# Shaping a nanobody to the helical face of a carrier domain

How can one binder cover exposed methionines while also satisfying the charged and polar groups around them? Burying nonpolar side chains is generally favorable, but polar groups stripped of water need new partners. That is the problem posed by this site on a carrier domain-containing protein from Bacteria candidate phyla.

Target: MQRGILKLTNDEVKELLNHFNLENHKDTPLGNKLGSIDLNLSEVEILLSEDEVETIMDEIGIPVGNITMDSLIQKLSNFMMTLRS

Starting nanobody: EVQLVESGGGLVQPGGSLRLSCAASDYTFGILAMGWYRQAPGKGREFVAAINSLDDTTYADSVKGRFTISRDNSKNTVYLQMNSLRAEDTAVYYCAALTYRNWRGEYWGQGTQVTVSS

Predicted starting complex, target first:
Amino acid sequence: MQRGILKLTNDEVKELLNHFNLENHKDTPLGNKLGSIDLNLSEVEILLSEDEVETIMDEIGIPVGNITMDSLIQKLSNFMMTLRS
Amino acid sequence: EVQLVESGGGLVQPGGSLRLSCAASDYTFGILAMGWYRQAPGKGREFVAAINSLDDTTYADSVKGRFTISRDNSKNTVYLQMNSLRAEDTAVYYCAALTYRNWRGEYWGQGTQVTVSS
């Protein structure tokens, strides 16, 4: 299982958390990681596996057409490519 | 189902250059990202480069500064410009794509052989 570090800005993390249902993932490593992010940091680094990225992408769904969500989805897409091999 | 067709592989001397192309067709959702992987004989497949629909690029450390990924304005075709080729770049190169809303599926081309040999 390949893992990597994804770097997101504070705004991208907030947008992710607006769309990720933490209640559906409570008591999981992914839910615990996302739920414990320090939102005071300007940039956040998150260690994620391919399966965790896929789960995030499933939860955030169709972009709502804002610049931050577009940036988040595009970072996730390139990041997923690096984890697949 | 996405169809990916690679081209541009061949035999080249060390220090030489090649340009790979990959055209995508038959996709149900828009293309979110495209990229290249490679597999040398007896080794696992490894990530080479990716480009997304915002033209953000990501490279494996082993190819940074030598390879450049780009796409045309339609995002249906990507290119891999490979410069300063080395023997260790010898591999079958595979194009891959992620479609919008179907990121659990991987779409791969048939591969194109790149051989770097004196």

All structures and substitution effects here come from computational prediction, not measurement. Numbering runs sequentially along each chain, without an antibody scheme. Substitutions are always in the binder, and each design is built on and compared with the incumbent, the best design so far.

## 1. Position 54

We begin in CDR2 with L to G at position 54, where leucine packs against target Q74. The design is predicted to bind more tightly and becomes the incumbent. Glycine only grazes Q74, and binder S53 loses its hydrogen bonds there, but binder A33 gains contact with target M81. The loop may settle more easily, although the contacts give no clear explanation.

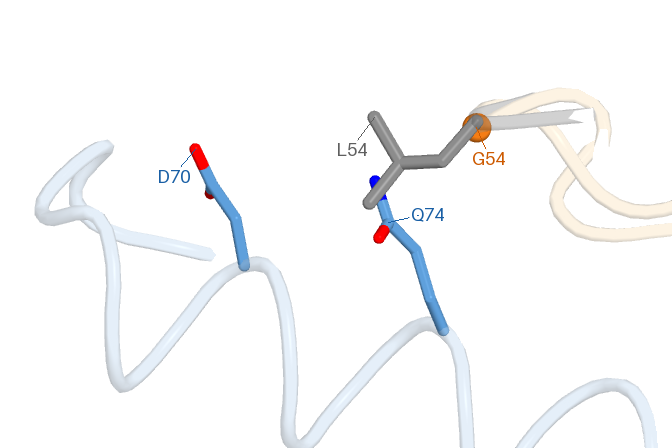
L to G at position 54 near target D70 and Q74, with the old side chain gray, the new orange and target residues blue. These views use one predicted model apiece and draw its polar contacts as dashes; some don't hold up in repeat predictions, and the text doesn't count them.

## 2. Positions 104 and 105

In CDR3 come R to E at position 104 and G to Q at position 105. Arginine forms salt bridges with target E54 and D58, while the glycine backbone hydrogen-bonds to target R84. Predicted binding is weaker. E104 puts negative charge beside D58, and Q105 hardly reaches R84; either could be costly.

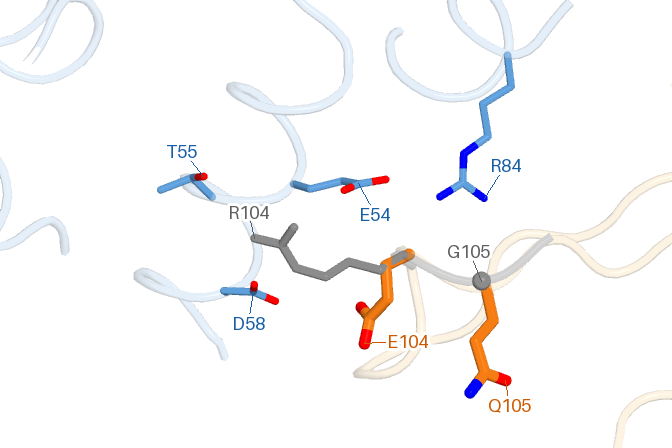
R to E at position 104 and G to Q at position 105, with target E54, T55, D58 and R84.

## 3. Positions 53 and 104

S to H at position 53, which brushes target Q74, accompanies R to K at position 104, the salt-bridging residue. This pair is predicted to bind far more weakly. H53 finds no stable partner. K104 touches target E54 and R84 but forms no salt bridges, suggesting that charge alone cannot replace arginine's broad guanidinium group, though histidine may share the blame.

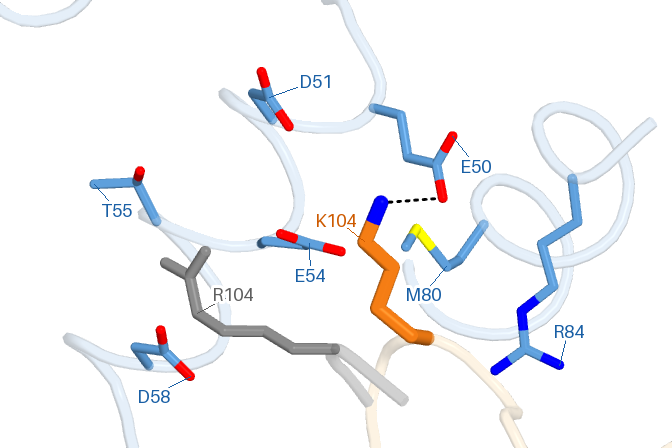
R to K at position 104, with target residues including E54, D58 and R84.

## 4. Position 96

A to F at position 96 replaces a methyl group that lightly touches target M81. The prediction is much weaker binding. The ring makes no lasting target contact, and binder Y37 and F47 lose their packing on target M81 and T82, respectively. Its bulk probably disturbs these neighbors.

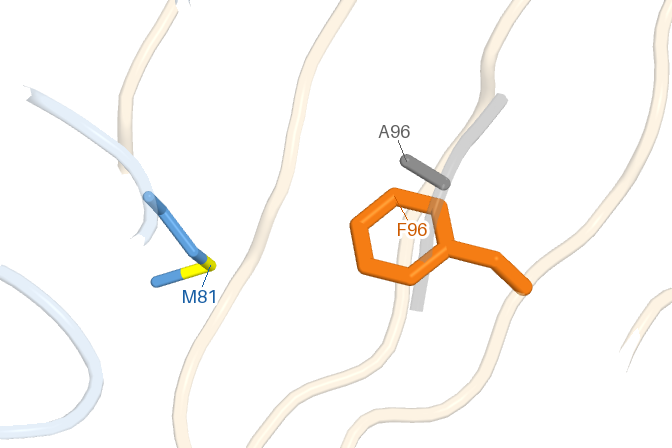
A to F at position 96, with target M81.

## 5. Positions 51 and 100

Next are I to L at position 51, which skims target N78, and Y to W at position 100, which rests on target P63. Predicted binding is essentially unchanged, so the incumbent stays. L51 remains peripheral, while W100 spreads over target G61, I62, P63 and I73. More contact need not mean a better design.

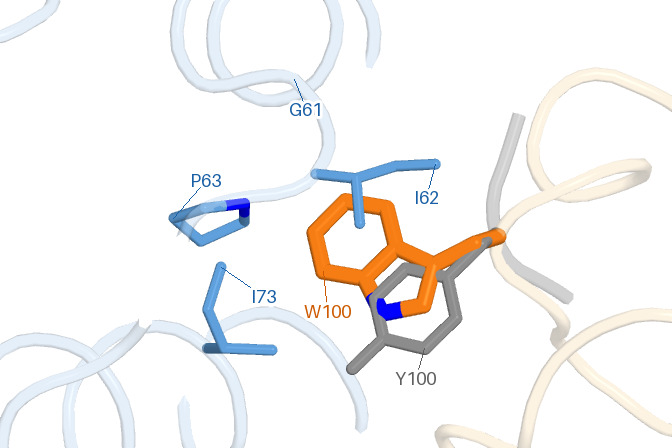
Y to W at position 100, with target G61, I62, P63 and I73.

## 6. Position 103

W to D at position 103 removes a ring that packs on target M57 and D58, from a residue hydrogen-bonded to D58 and, through its backbone, to R84. The design is predicted to bind far more weakly. Aspartate holds no steady contact, and binder R104 loses its salt bridge to target E54. A short carboxylate seems ill-suited to covering methionine beside an acidic patch.

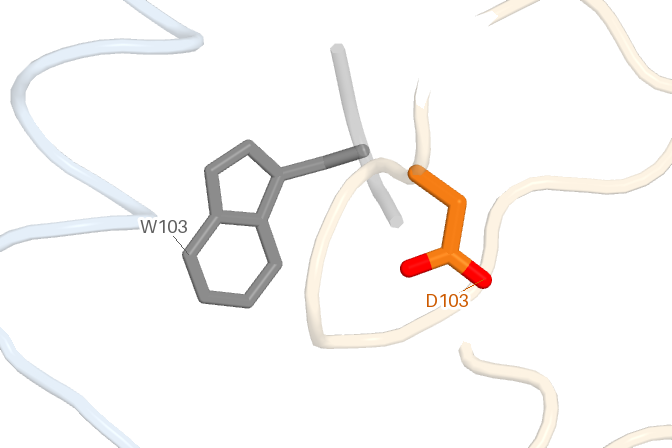
W to D at position 103, with the old binder overlaid on the new pose and no target residue near enough to draw.

## 7. Position 103

W to Y at position 103 exchanges the same ring, lying on target M57 and D58, for a phenol. Binding is predicted to weaken. Tyrosine keeps those contacts, touches target E54 and hydrogen-bonds to the D58 backbone too, so the contacts do not explain the decline.

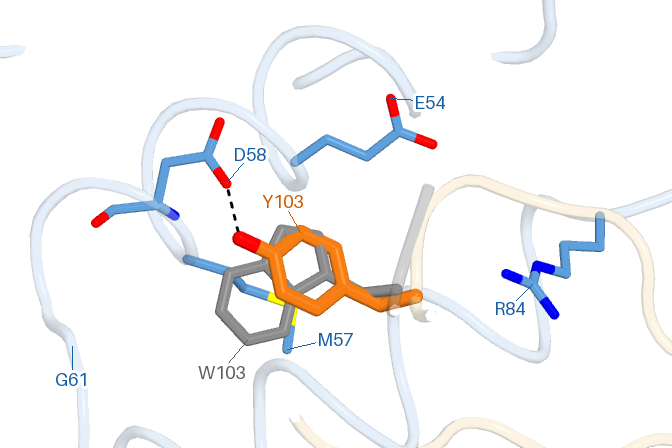
W to Y at position 103, with target E54, M57, D58, G61 and R84.

## 8. Positions 54 and 96

G to V at position 54 joins A to T at position 96; the old residues only graze target Q74 and M81, respectively. The pair is predicted to bind about as tightly as the incumbent and is set aside. Valine packs on Q74 and threonine hydrogen-bonds to target R84, but binder T58 and W103 lose hydrogen bonds to target N78 and R84. Gains and losses may cancel.

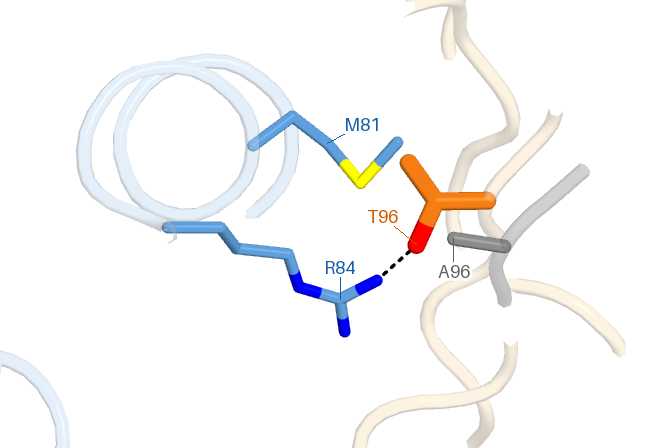
A to T at position 96, with target M81 and R84.

## 9. Positions 58 and 104

T to D at position 58 alters a hydrogen-bond partner of target N78, while R to Q at position 104 neutralizes the partner of target E54 and D58. Much weaker binding is predicted, and the nanobody cannot be placed reliably. Lost charge pairing is a plausible cause, but neither substitution is isolated.

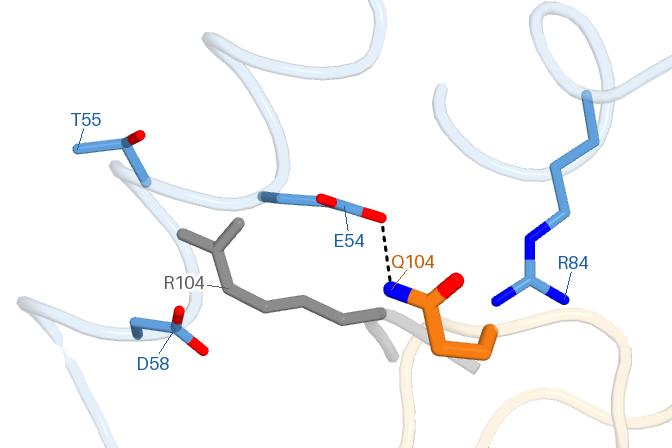
R to Q at position 104, with target E54, T55, D58 and R84.

## 10. Positions 103 and 106

W to Y at position 103, over target M57 and D58, now comes with E to Q at position 106, which has no steady contact in the incumbent. This design is predicted to bind more tightly, and both substitutions carry forward. Y103 preserves the ring's contacts, Q106 packs on target R84, and the binder's R104 backbone gains a hydrogen bond to R84.

Comparison with design 7 credits glutamine, at least alongside tyrosine. Removing a charge may help because E106 lies near target E50 in the starting complex.

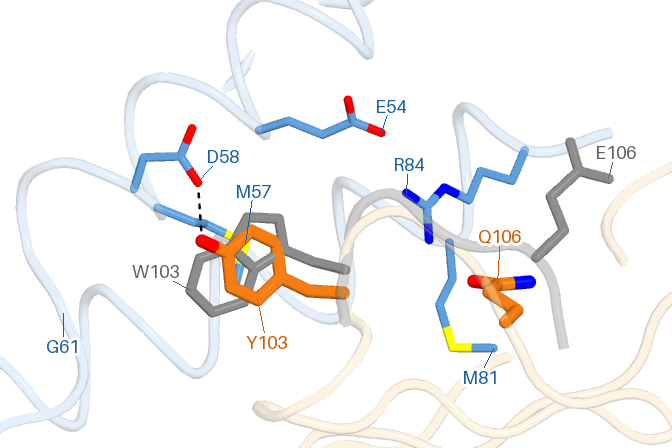
W to Y at position 103 and E to Q at position 106, with target residues including M57, D58 and R84.

## 11. Positions 103 and 106

Y to W at position 103 changes the ring on target M57 and D58, and Q to D at position 106 changes the side chain against target R84. The pair is predicted to bind much more weakly. D106 forms a salt bridge with R84, but binder residues 103 and 104 lose their backbone hydrogen bonds to it. Since tryptophan serves well earlier, aspartate is the likelier cause.

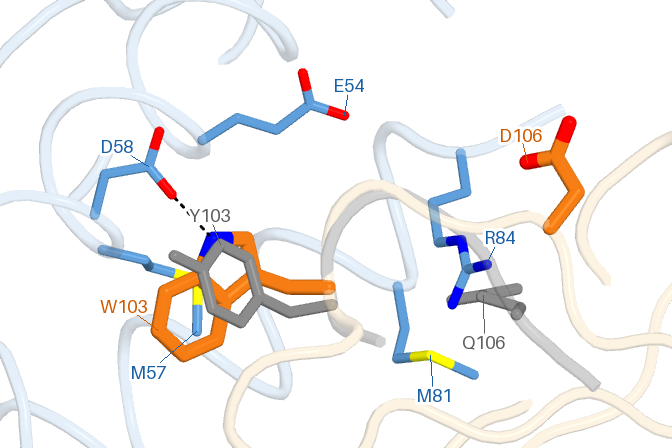
Y to W at position 103 and Q to D at position 106, with target residues including M57, D58 and R84.

## 12. Position 98

L to V at position 98 shortens a side chain lying against target S77 and M80. Predicted binding holds roughly level, and leucine stays. Valine packs on target M81 instead, while binder L32 meets target S77, perhaps compensating.

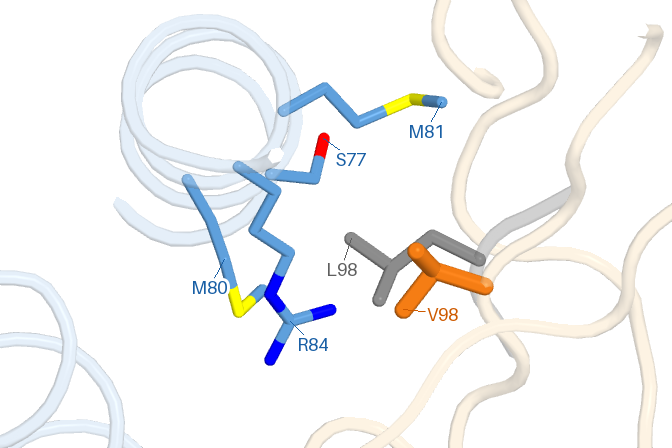
L to V at position 98, with target S77, M80, M81 and R84.

## 13. Positions 32 and 35

In CDR1, L to M at position 32 accompanies G to L at position 35. The old leucine brushes target M57, I73 and S77, and the glycine brushes M81. The design is predicted to bind far more weakly, with no dependable binding orientation. Leucine at 35 may crowd M81, though methionine could also contribute.

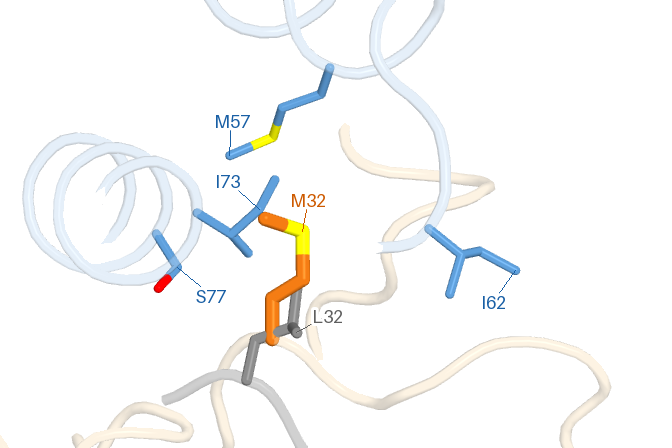
L to M at position 32, with target M57, I62, I73 and S77.

## 14. Position 56

D to H at position 56 changes a residue whose backbone hydrogen-bonds to target N78. Weaker binding is predicted. That bond survives, leaving the result unexplained by contacts; aspartate may help shape CDR2.

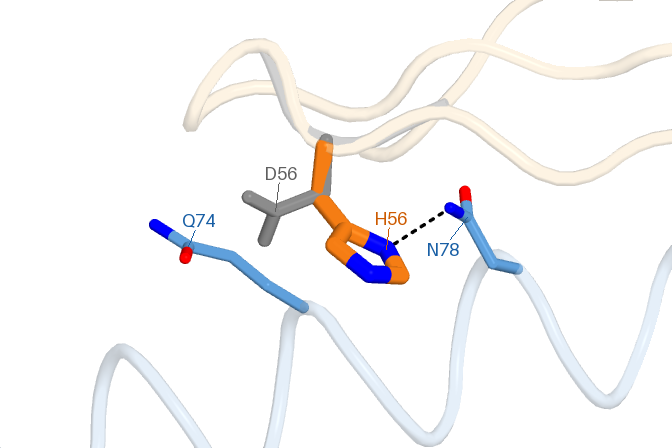
D to H at position 56, with target Q74 and N78.

## 15. Position 104

R to P at position 104 replaces the residue that pairs with target E54 and D58 and bonds through its backbone to R84. Predicted binding becomes far weaker, and no trustworthy pose emerges. Proline lacks both the charge and a backbone NH, and may also distort the loop.

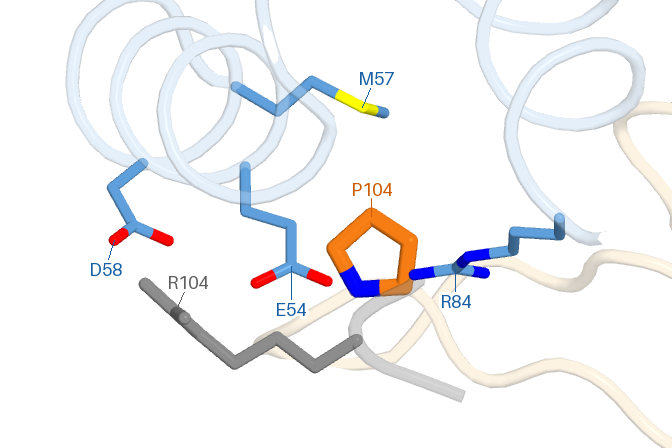
R to P at position 104, overlaid on the earlier design's pose, with target E54, M57, D58 and R84.

## 16. Positions 33 and 100

A to S at position 33, which packs on target S77 and M81, comes with Y to M at position 100, now against target I62. The design is predicted to bind more tightly and becomes the incumbent. Serine keeps the packing and adds hydrogen bonds to target S77 and N78, while methionine rests on P63. The small hydroxyl plausibly satisfies polar groups without crowding, but credit cannot be divided.

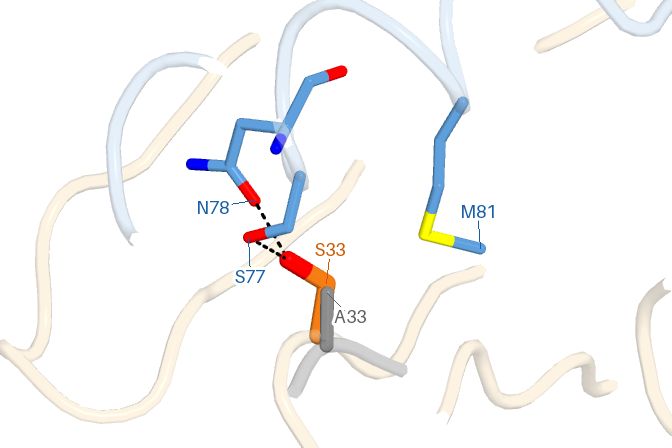
A to S at position 33, with target S77, N78 and M81.

## What this target wants

Design 16 is best overall, carrying binder S33, G54, M100, Y103 and Q106. It is predicted to bind far more tightly than the start, with a confidently modelled interface.

Final nanobody: EVQLVESGGGLVQPGGSLRLSCAASDYTFGILSMGWYRQAPGKGREFVAAINSGDDTTYADSVKGRFTISRDNSKNTVYLQMNSLRAEDTAVYYCAALTMRNYRGQYWGQGTQVTVSS

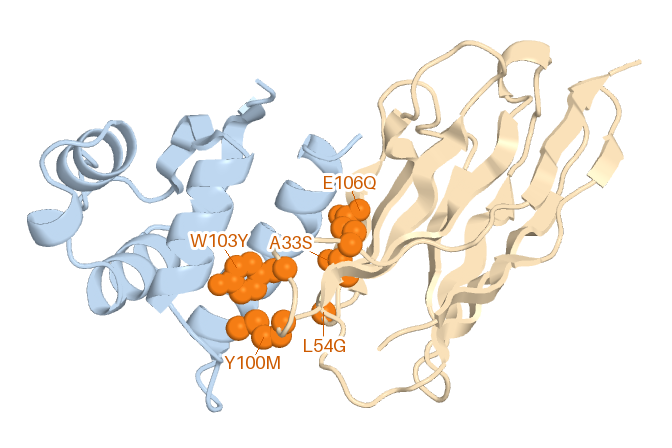
The final complex, with the target pale blue, the binder pale orange and changed side chains as orange spheres.

The predictions favor enclosing target M81 with binder Y37, F47, A50 and an aliphatic residue at 98, while keeping positions 33, 35 and 96 small. Target Q74, S77 and N78 suit compact polar partners such as binder S33, N52 and S53, with G54 and D56 retained in CDR2. Position 100 appears to accept varied hydrophobic side chains.

In CDR3, they favor an aromatic ring at 103 over target M57, arginine at 104 facing target E54 and D58, and G105 and neutral Q106 beside target R84. Avoid acidic residues at 103, 104 and 106, proline at 104, and added bulk near target M81.